# Side-chain swaps in a minibinder against elongation factor 1-beta

The target is elongation factor 1-beta from the TACK group.

Target sequence, possibly a single domain of the protein: MSKVLIRIRILPTETSVDLKELASRISTALKGIADVIRTVEEPIAFGLSALIVDLVMDEREGGTYDIEQTLSSVDGIGELDIVRVSLLSGA

Starting binder sequence: NEEAKAKAREEYPQLKIRLEKILEHVRESGGKPSKALKKIARILWRSFEKISDKVSDKDVEEFEKLHEEIEERLDEIEEREEREREQ

Structure prediction before any mutation:
């Protein structure tokens, strides 16, 4: 079936959160739900960085809700925004 | 312990500098309130809270005053924009 690319932007709860470790926790939490294909630390302002996560999953109802619910239990996520949802041609 | 206190002494100046830069930006721009600015200030506050018992009372007072001023200015900007939108 169709795949979707979802880009999410994550702000840590505090500056002591290691974004590489946070990315690992996110990838682990999403096993079986979505494939994390890319993580990037993006500077935002004032010496702080966000974590950008690109993931791919099967297109289905409630997919983004499932991502949000799964990641709600991950320590270190202060804010999570879905900034892009793109259909990928047929799989 | 002494290792935790040493890390706090290294971390606190960084948090304060970042907070001071936010305040400077808000003072200079007079600009639009930004959800990002409020979120960044909140992140810095939480970071400070984790080490606040390991820094001096003077440092705590200074950090709290900076954070309070930032929040006040951001609220004032939001209120001004709401009034302008109603005109």

All structures and effects on binding described here come from computation, with no experimental measurement.

## Around target F46 and T15

The first mutant combines I22Y and I40W, and it is less likely to bind, by the model, than the starting design. Binder I22 on helix 1 and I40 on helix 2 both rest against F46 in a target loop, and I40 also touches target L48. With aromatic rings in their place, the model finds no reliable way to dock the binder. The rings may crowd target F46, though either swap could be responsible. The starting design remains the template, meaning the best design so far, from which each mutant is made and against which it is judged.

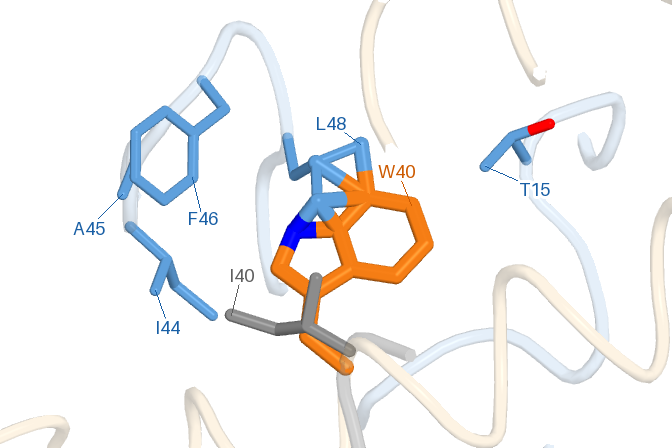
Binder swap I40W beside target I44, F46 and L48, with the old side chain in gray, the new one in orange and target residues in blue. These views use one predicted model apiece and draw its polar contacts as dashes; a bond that most other predictions lack is treated as absent in the text.

Next come E11K and I43A, a pair predicted to be damaging. Binder E11 on helix 1 only grazes target T15 and S16, whereas I43 on helix 2 lies against target L11, E14 and L48. The mutant's placement is uncertain. Alanine would fill much less of the space that isoleucine occupies, making I43A the likelier cause, but the charge reversal could contribute too.

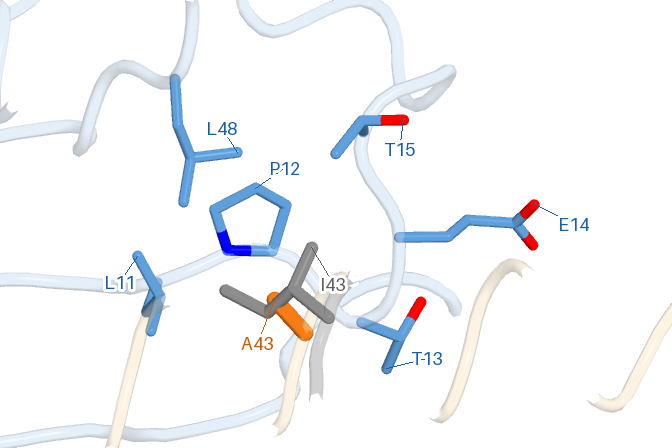
Binder swap I43A among target L11, E14 and L48.

With R18S and L44V, predicted affinity falls. In the template, R18 on helix 1 lies along target F46 and G47 and hydrogen bonds to their backbone, while L44 on helix 2 meets target L48. Both replacements are shorter and may fail to reach these partners, although no dependable complex emerges to show it.

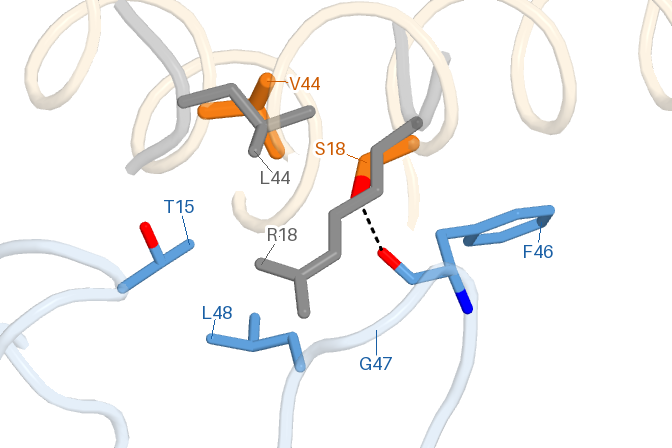
Binder swaps R18S and L44V near target F46, G47 and L48.

R18Q alone is computed to be unfavorable, and it leaves the binder without a clear position on the target. Glutamine can donate hydrogen bonds, but it lacks arginine's length, charge and broad guanidinium group. This single swap suggests that polarity alone is not enough to hold the target loop at F46 and G47.

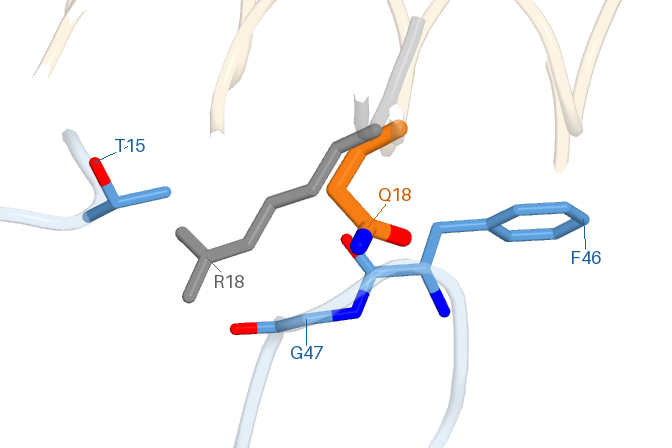
Binder swap R18Q with target T15, F46 and G47.

The helix 2 swaps R42Y and S47K are together predicted to be harmful. Binder R42 has only a glancing contact with target E79, but S47 sits against target E14 and T15, hydrogen bonding to the side chain and backbone of T15. The model cannot place this mutant with confidence. A long lysine plausibly fits poorly where serine approaches so closely, though the tyrosine's effect cannot be separated out.

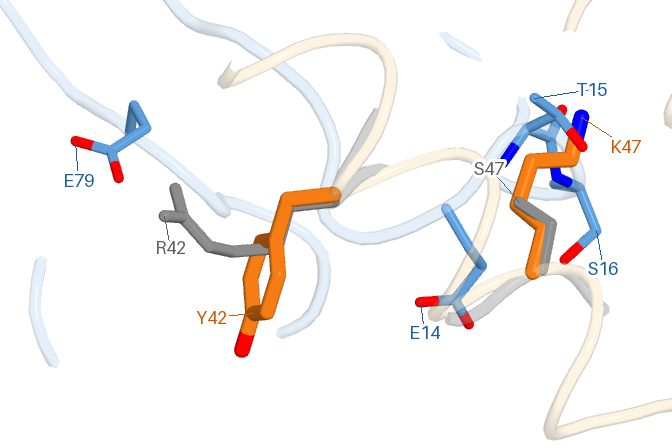
Binder swaps S47K and R42Y, laid onto the template's pose, with target E14, T15 and E79.

Pairing I22Y with I40H makes the binder less likely to bind, by the model. The template's hydrophobic contacts with target F46 and L48 give way to an unresolved interface. Histidine brings a polar ring to a greasy patch, which may be costly. However, both mutants at binder position 40 so far also carry I22Y, so the tyrosine could explain both results.

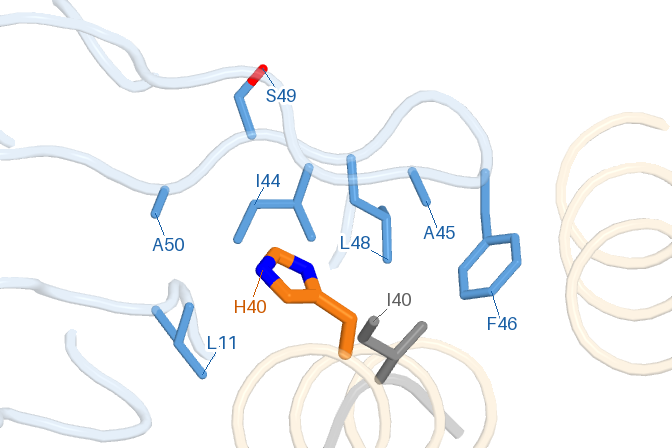
Binder swap I40H among target L11, I44, F46 and L48.

## Target R9 and the stretch from L11 to T15

With A36E on helix 2, predicted affinity rises. The binder's alanine has no lasting contact with the target, while the longer, negatively charged glutamate forms a salt bridge with R9 on a target strand. The gain probably comes from giving an unused position a partner of opposite charge. This mutant becomes the template.

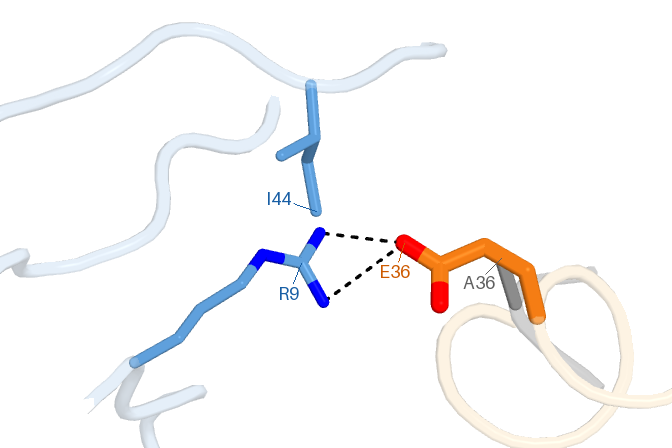
Binder swap A36E beside target R9 and I44.

On this new template, the helix 1 swap L15M is computed to be unfavorable. Leucine and methionine each just brush target T15, so the local contact does not explain the result. Elsewhere, binder R18 loses its packing against target G47 and binder I43 loses target L48, while binder S47 gains contact with target E14. The swap may shift how the helices sit, and it is not kept.

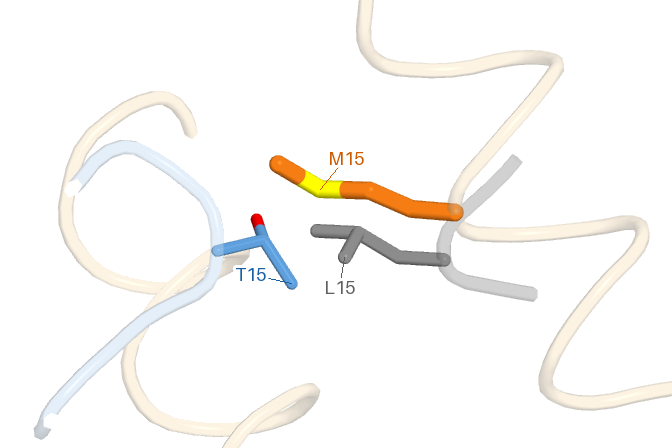
Binder swap L15M next to target T15.

I43Y is predicted to be severely damaging. The binder's isoleucine nestles among target L11, E14 and L48, and with tyrosine there the model settles on no convincing complex. Taken with the earlier mutant containing I43A, this suggests a site suited to a medium-sized aliphatic side chain, with little room for a ring.

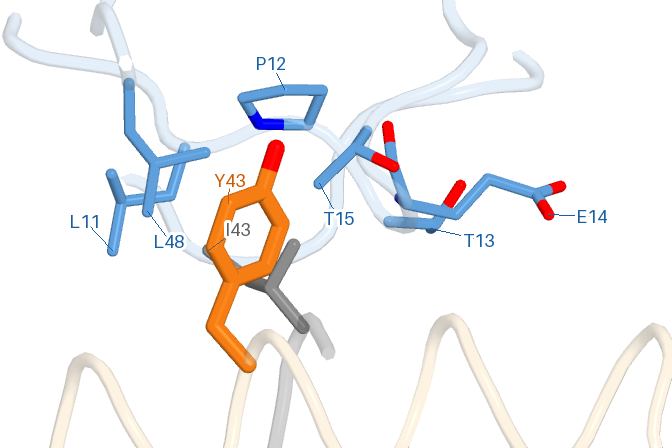
Binder swap I43Y among target L11, E14 and L48.

When R46Y and S47N are made together on helix 2, predicted affinity falls sharply. In the template, binder R46 leans on target T13 and binder S47 hydrogen bonds to target T15; the mutant has no trustworthy bound arrangement. Asparagine can also form hydrogen bonds, but its extra bulk and different geometry may not suit the serine's position. The tyrosine may share the blame.

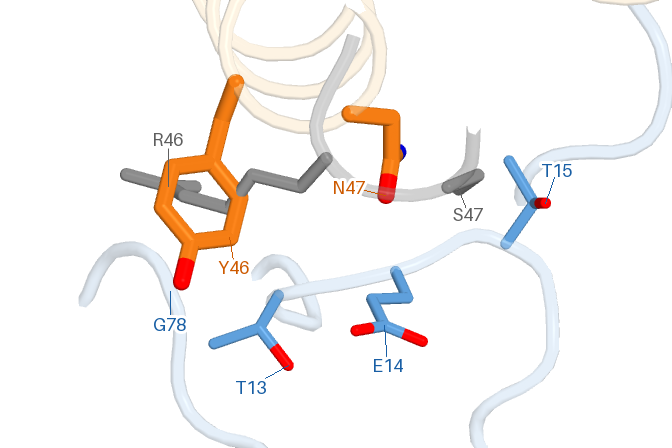
Binder swaps S47N and R46Y near target T13, E14 and T15.

## The target strands at L48, E79 and D81

The mutant carrying K39R and I40L on helix 2 is far more likely to bind, by the model. Binder K39 touches target L11 and E79 and forms a salt bridge with target D81. Arginine keeps these contacts and adds a salt bridge to E79, despite coming close to the positive charge of target R9. Its broad charged tip is well shaped to span neighboring carboxylates.

At binder position 40, leucine retains the contacts with target I44 and F46 and also reaches target L48, perhaps because it branches farther from the backbone than isoleucine. Nearby, target L48 gains contact with binder L44 and loses it with binder I43, and binder R18 gives up its hydrogen bond to the backbone of target F46. Neither swap can be credited alone, and both pass into the template.

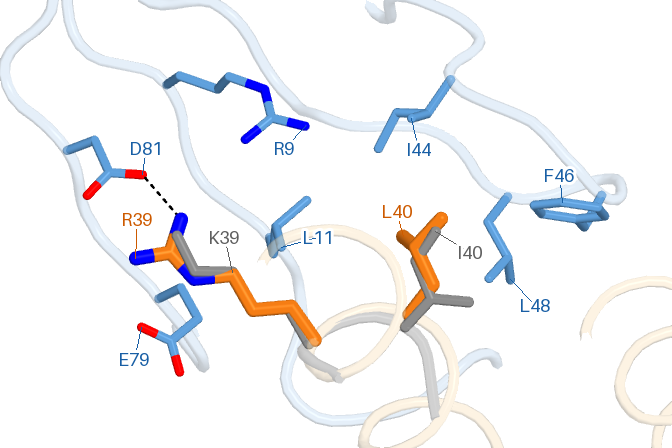
Binder swaps K39R and I40L with target R9, I44, F46, L48, E79 and D81.

R39L with L44Y is predicted to be harmful. Binder L39 still touches target L11 and E79 but cannot form salt bridges with target E79 and D81, and a bridge that binder R42 now makes to E79 disappears as well. Binder Y44 keeps target L48, adds target T15 and hydrogen bonds to the backbone of target F46, while binder I43 regains L48. The lost charge pairing seems to outweigh these additions, although the tyrosine could have a cost of its own.

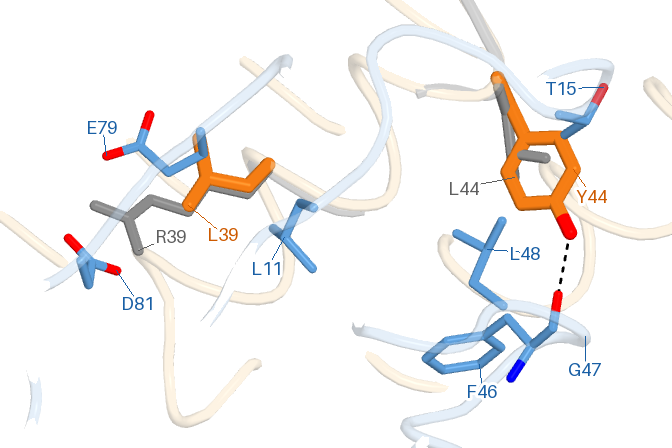
Binder swaps R39L and L44Y with target L11, T15, F46, L48, E79 and D81.

## The target loop from T13 to T15 and its surroundings

The combination of L15G and S47A is computed to be strongly unfavorable, and its docking is uncertain. Binder L15 hardly meets target T15, whereas binder S47 hydrogen bonds to it. Alanine removes the serine hydroxyl without adding bulk, which hints that the hydrogen bonding itself matters. Yet glycine tends to destabilize helices, so a weakened helix 1 is another possible cause.

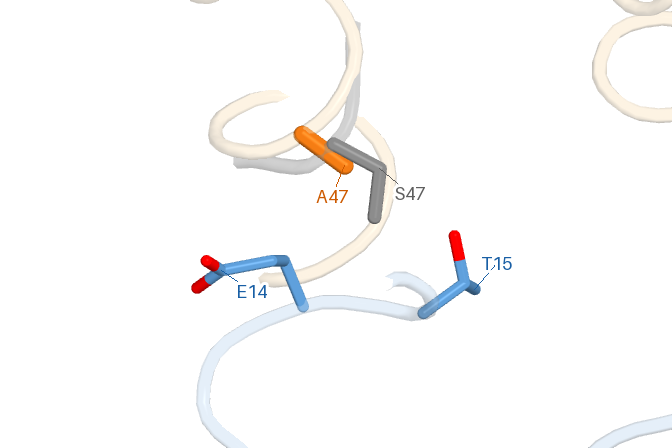
Binder swap S47A, overlaid on the template's pose, beside target E14 and T15.

Predicted affinity falls steeply with I43N and S47F. Binder I43 offers a hydrophobic surface to target L11 and E14, and binder S47 offers a small polar group to target T15. The swaps invert that pattern, putting an amide at the first site and a bulky nonpolar ring at the second. Either mismatch could explain why no well-defined complex is predicted.

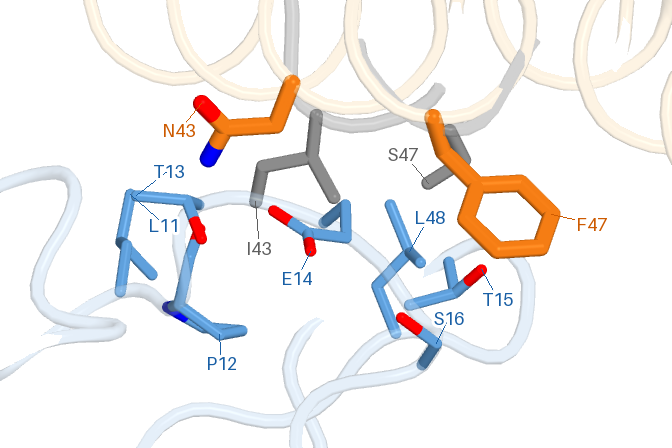
Binder swaps I43N and S47F, laid onto the template's pose, with target L11, E14, T15 and L48.

A mutant with R18M and S47N is much less likely to bind, by the model, and cannot be positioned reliably. Methionine might imitate the way binder R18 lies along target F46 and G47, but it has no charge and its side chain donates no hydrogen bonds. Asparagine again replaces the serine facing target T15. Every mutant that alters binder S47 has fared worse, although each carries another swap too.

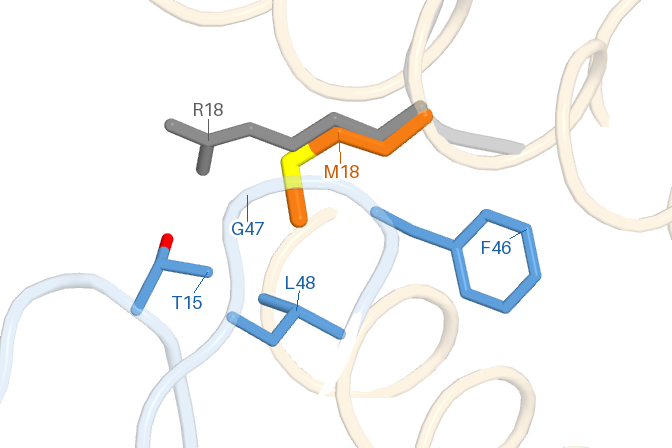
Binder swap R18M, overlaid on the template's pose, near target F46, G47 and L48.

Together, R42A and R46E are predicted to be very damaging. Alanine removes the salt bridge from binder R42 to target E79. Where binder R46 rests on target T13, glutamate only skims T13 and E14, and the salt bridge from K50 on binder helix 2 to target E14 is also lost. This part of the target is acidic, so removing positive charges while adding a negative one probably spoils the electrostatic match.

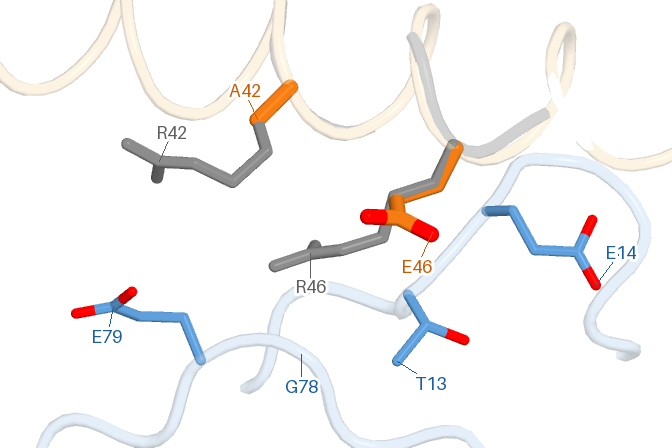
Binder swaps R46E and R42A with target T13, E14 and E79.

K32L with R46N is predicted to be advantageous. Binder K32, in a loop, has no consistent target partner, but leucine there settles against target F46. Binder N46 trades arginine's packing on target T13 for a hydrogen bond to that residue's backbone, and binder R18 recovers its hydrogen bond to the backbone of target F46. Either swap or both may supply the gain, and both are kept. A positive charge at binder position 46 therefore appears dispensable, at least alongside L32.

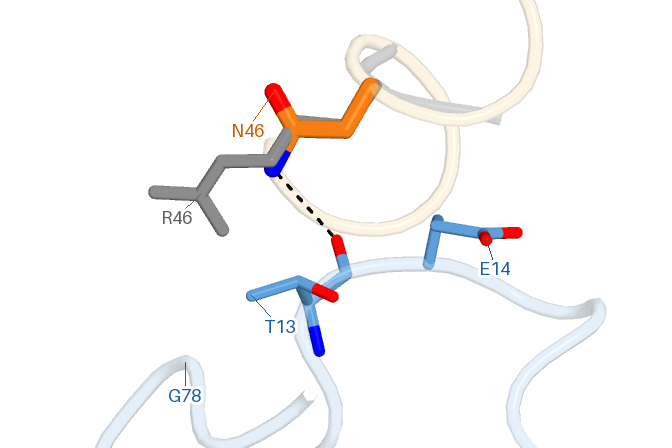
Binder swap R46N beside target T13, E14 and G78.

## The interface as a whole

The best design overall carries K32L, A36E, K39R, I40L and R46N. By the model, it is far more likely to bind than the starting design, and its interface is confidently predicted.

Final binder sequence: NEEAKAKAREEYPQLKIRLEKILEHVRESGGLPSKELKRLARILWNSFEKISDKVSDKDVEEFEKLHEEIEERLDEIEEREEREREQ

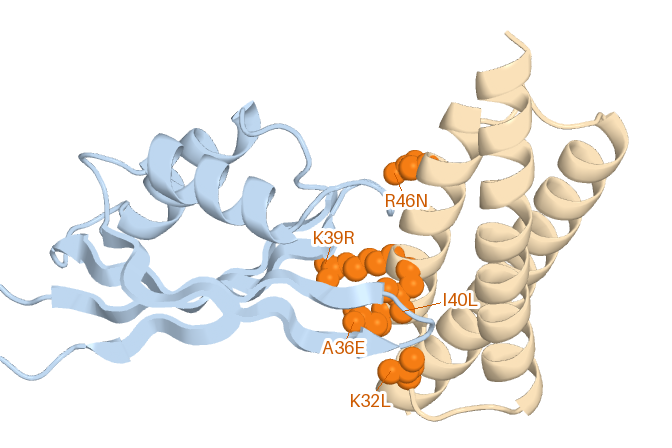
The whole final complex, with the target in pale blue, the binder in pale orange and side chains that differ from the start as orange spheres.

The predictions favor a binder that surrounds target F46, here with R18, K21, I22 and H25 from helix 1, L32 from the loop, and L37 and L40 from helix 2. Arginine is preferred at binder position 18, where it can both pack against the target loop and hydrogen bond to its backbone. Medium-sized aliphatic side chains at binder positions 40, 43 and 44 cover the neighboring target residues L11, I44 and L48.

Around this hydrophobic center, the predictions favor matched charges: binder E36 opposite target R9, binder R39 opposite target E79 and D81, binder R42 opposite target E79, and binder K50 opposite target E14. Compact polar side chains suit the nearby target loop, with binder N46 hydrogen bonding to target T13 and binder S47 to target T15.

Single swaps give the clearest predicted warnings, against glutamine at binder position 18, tyrosine at 43 and methionine at 15. With less certainty about each position, the paired swaps argue against rings at binder positions 22 and 40, a small or polar residue at 43, any replacement of L44 or S47, an acid at 46, and the loss of positive charge at 39 or 42.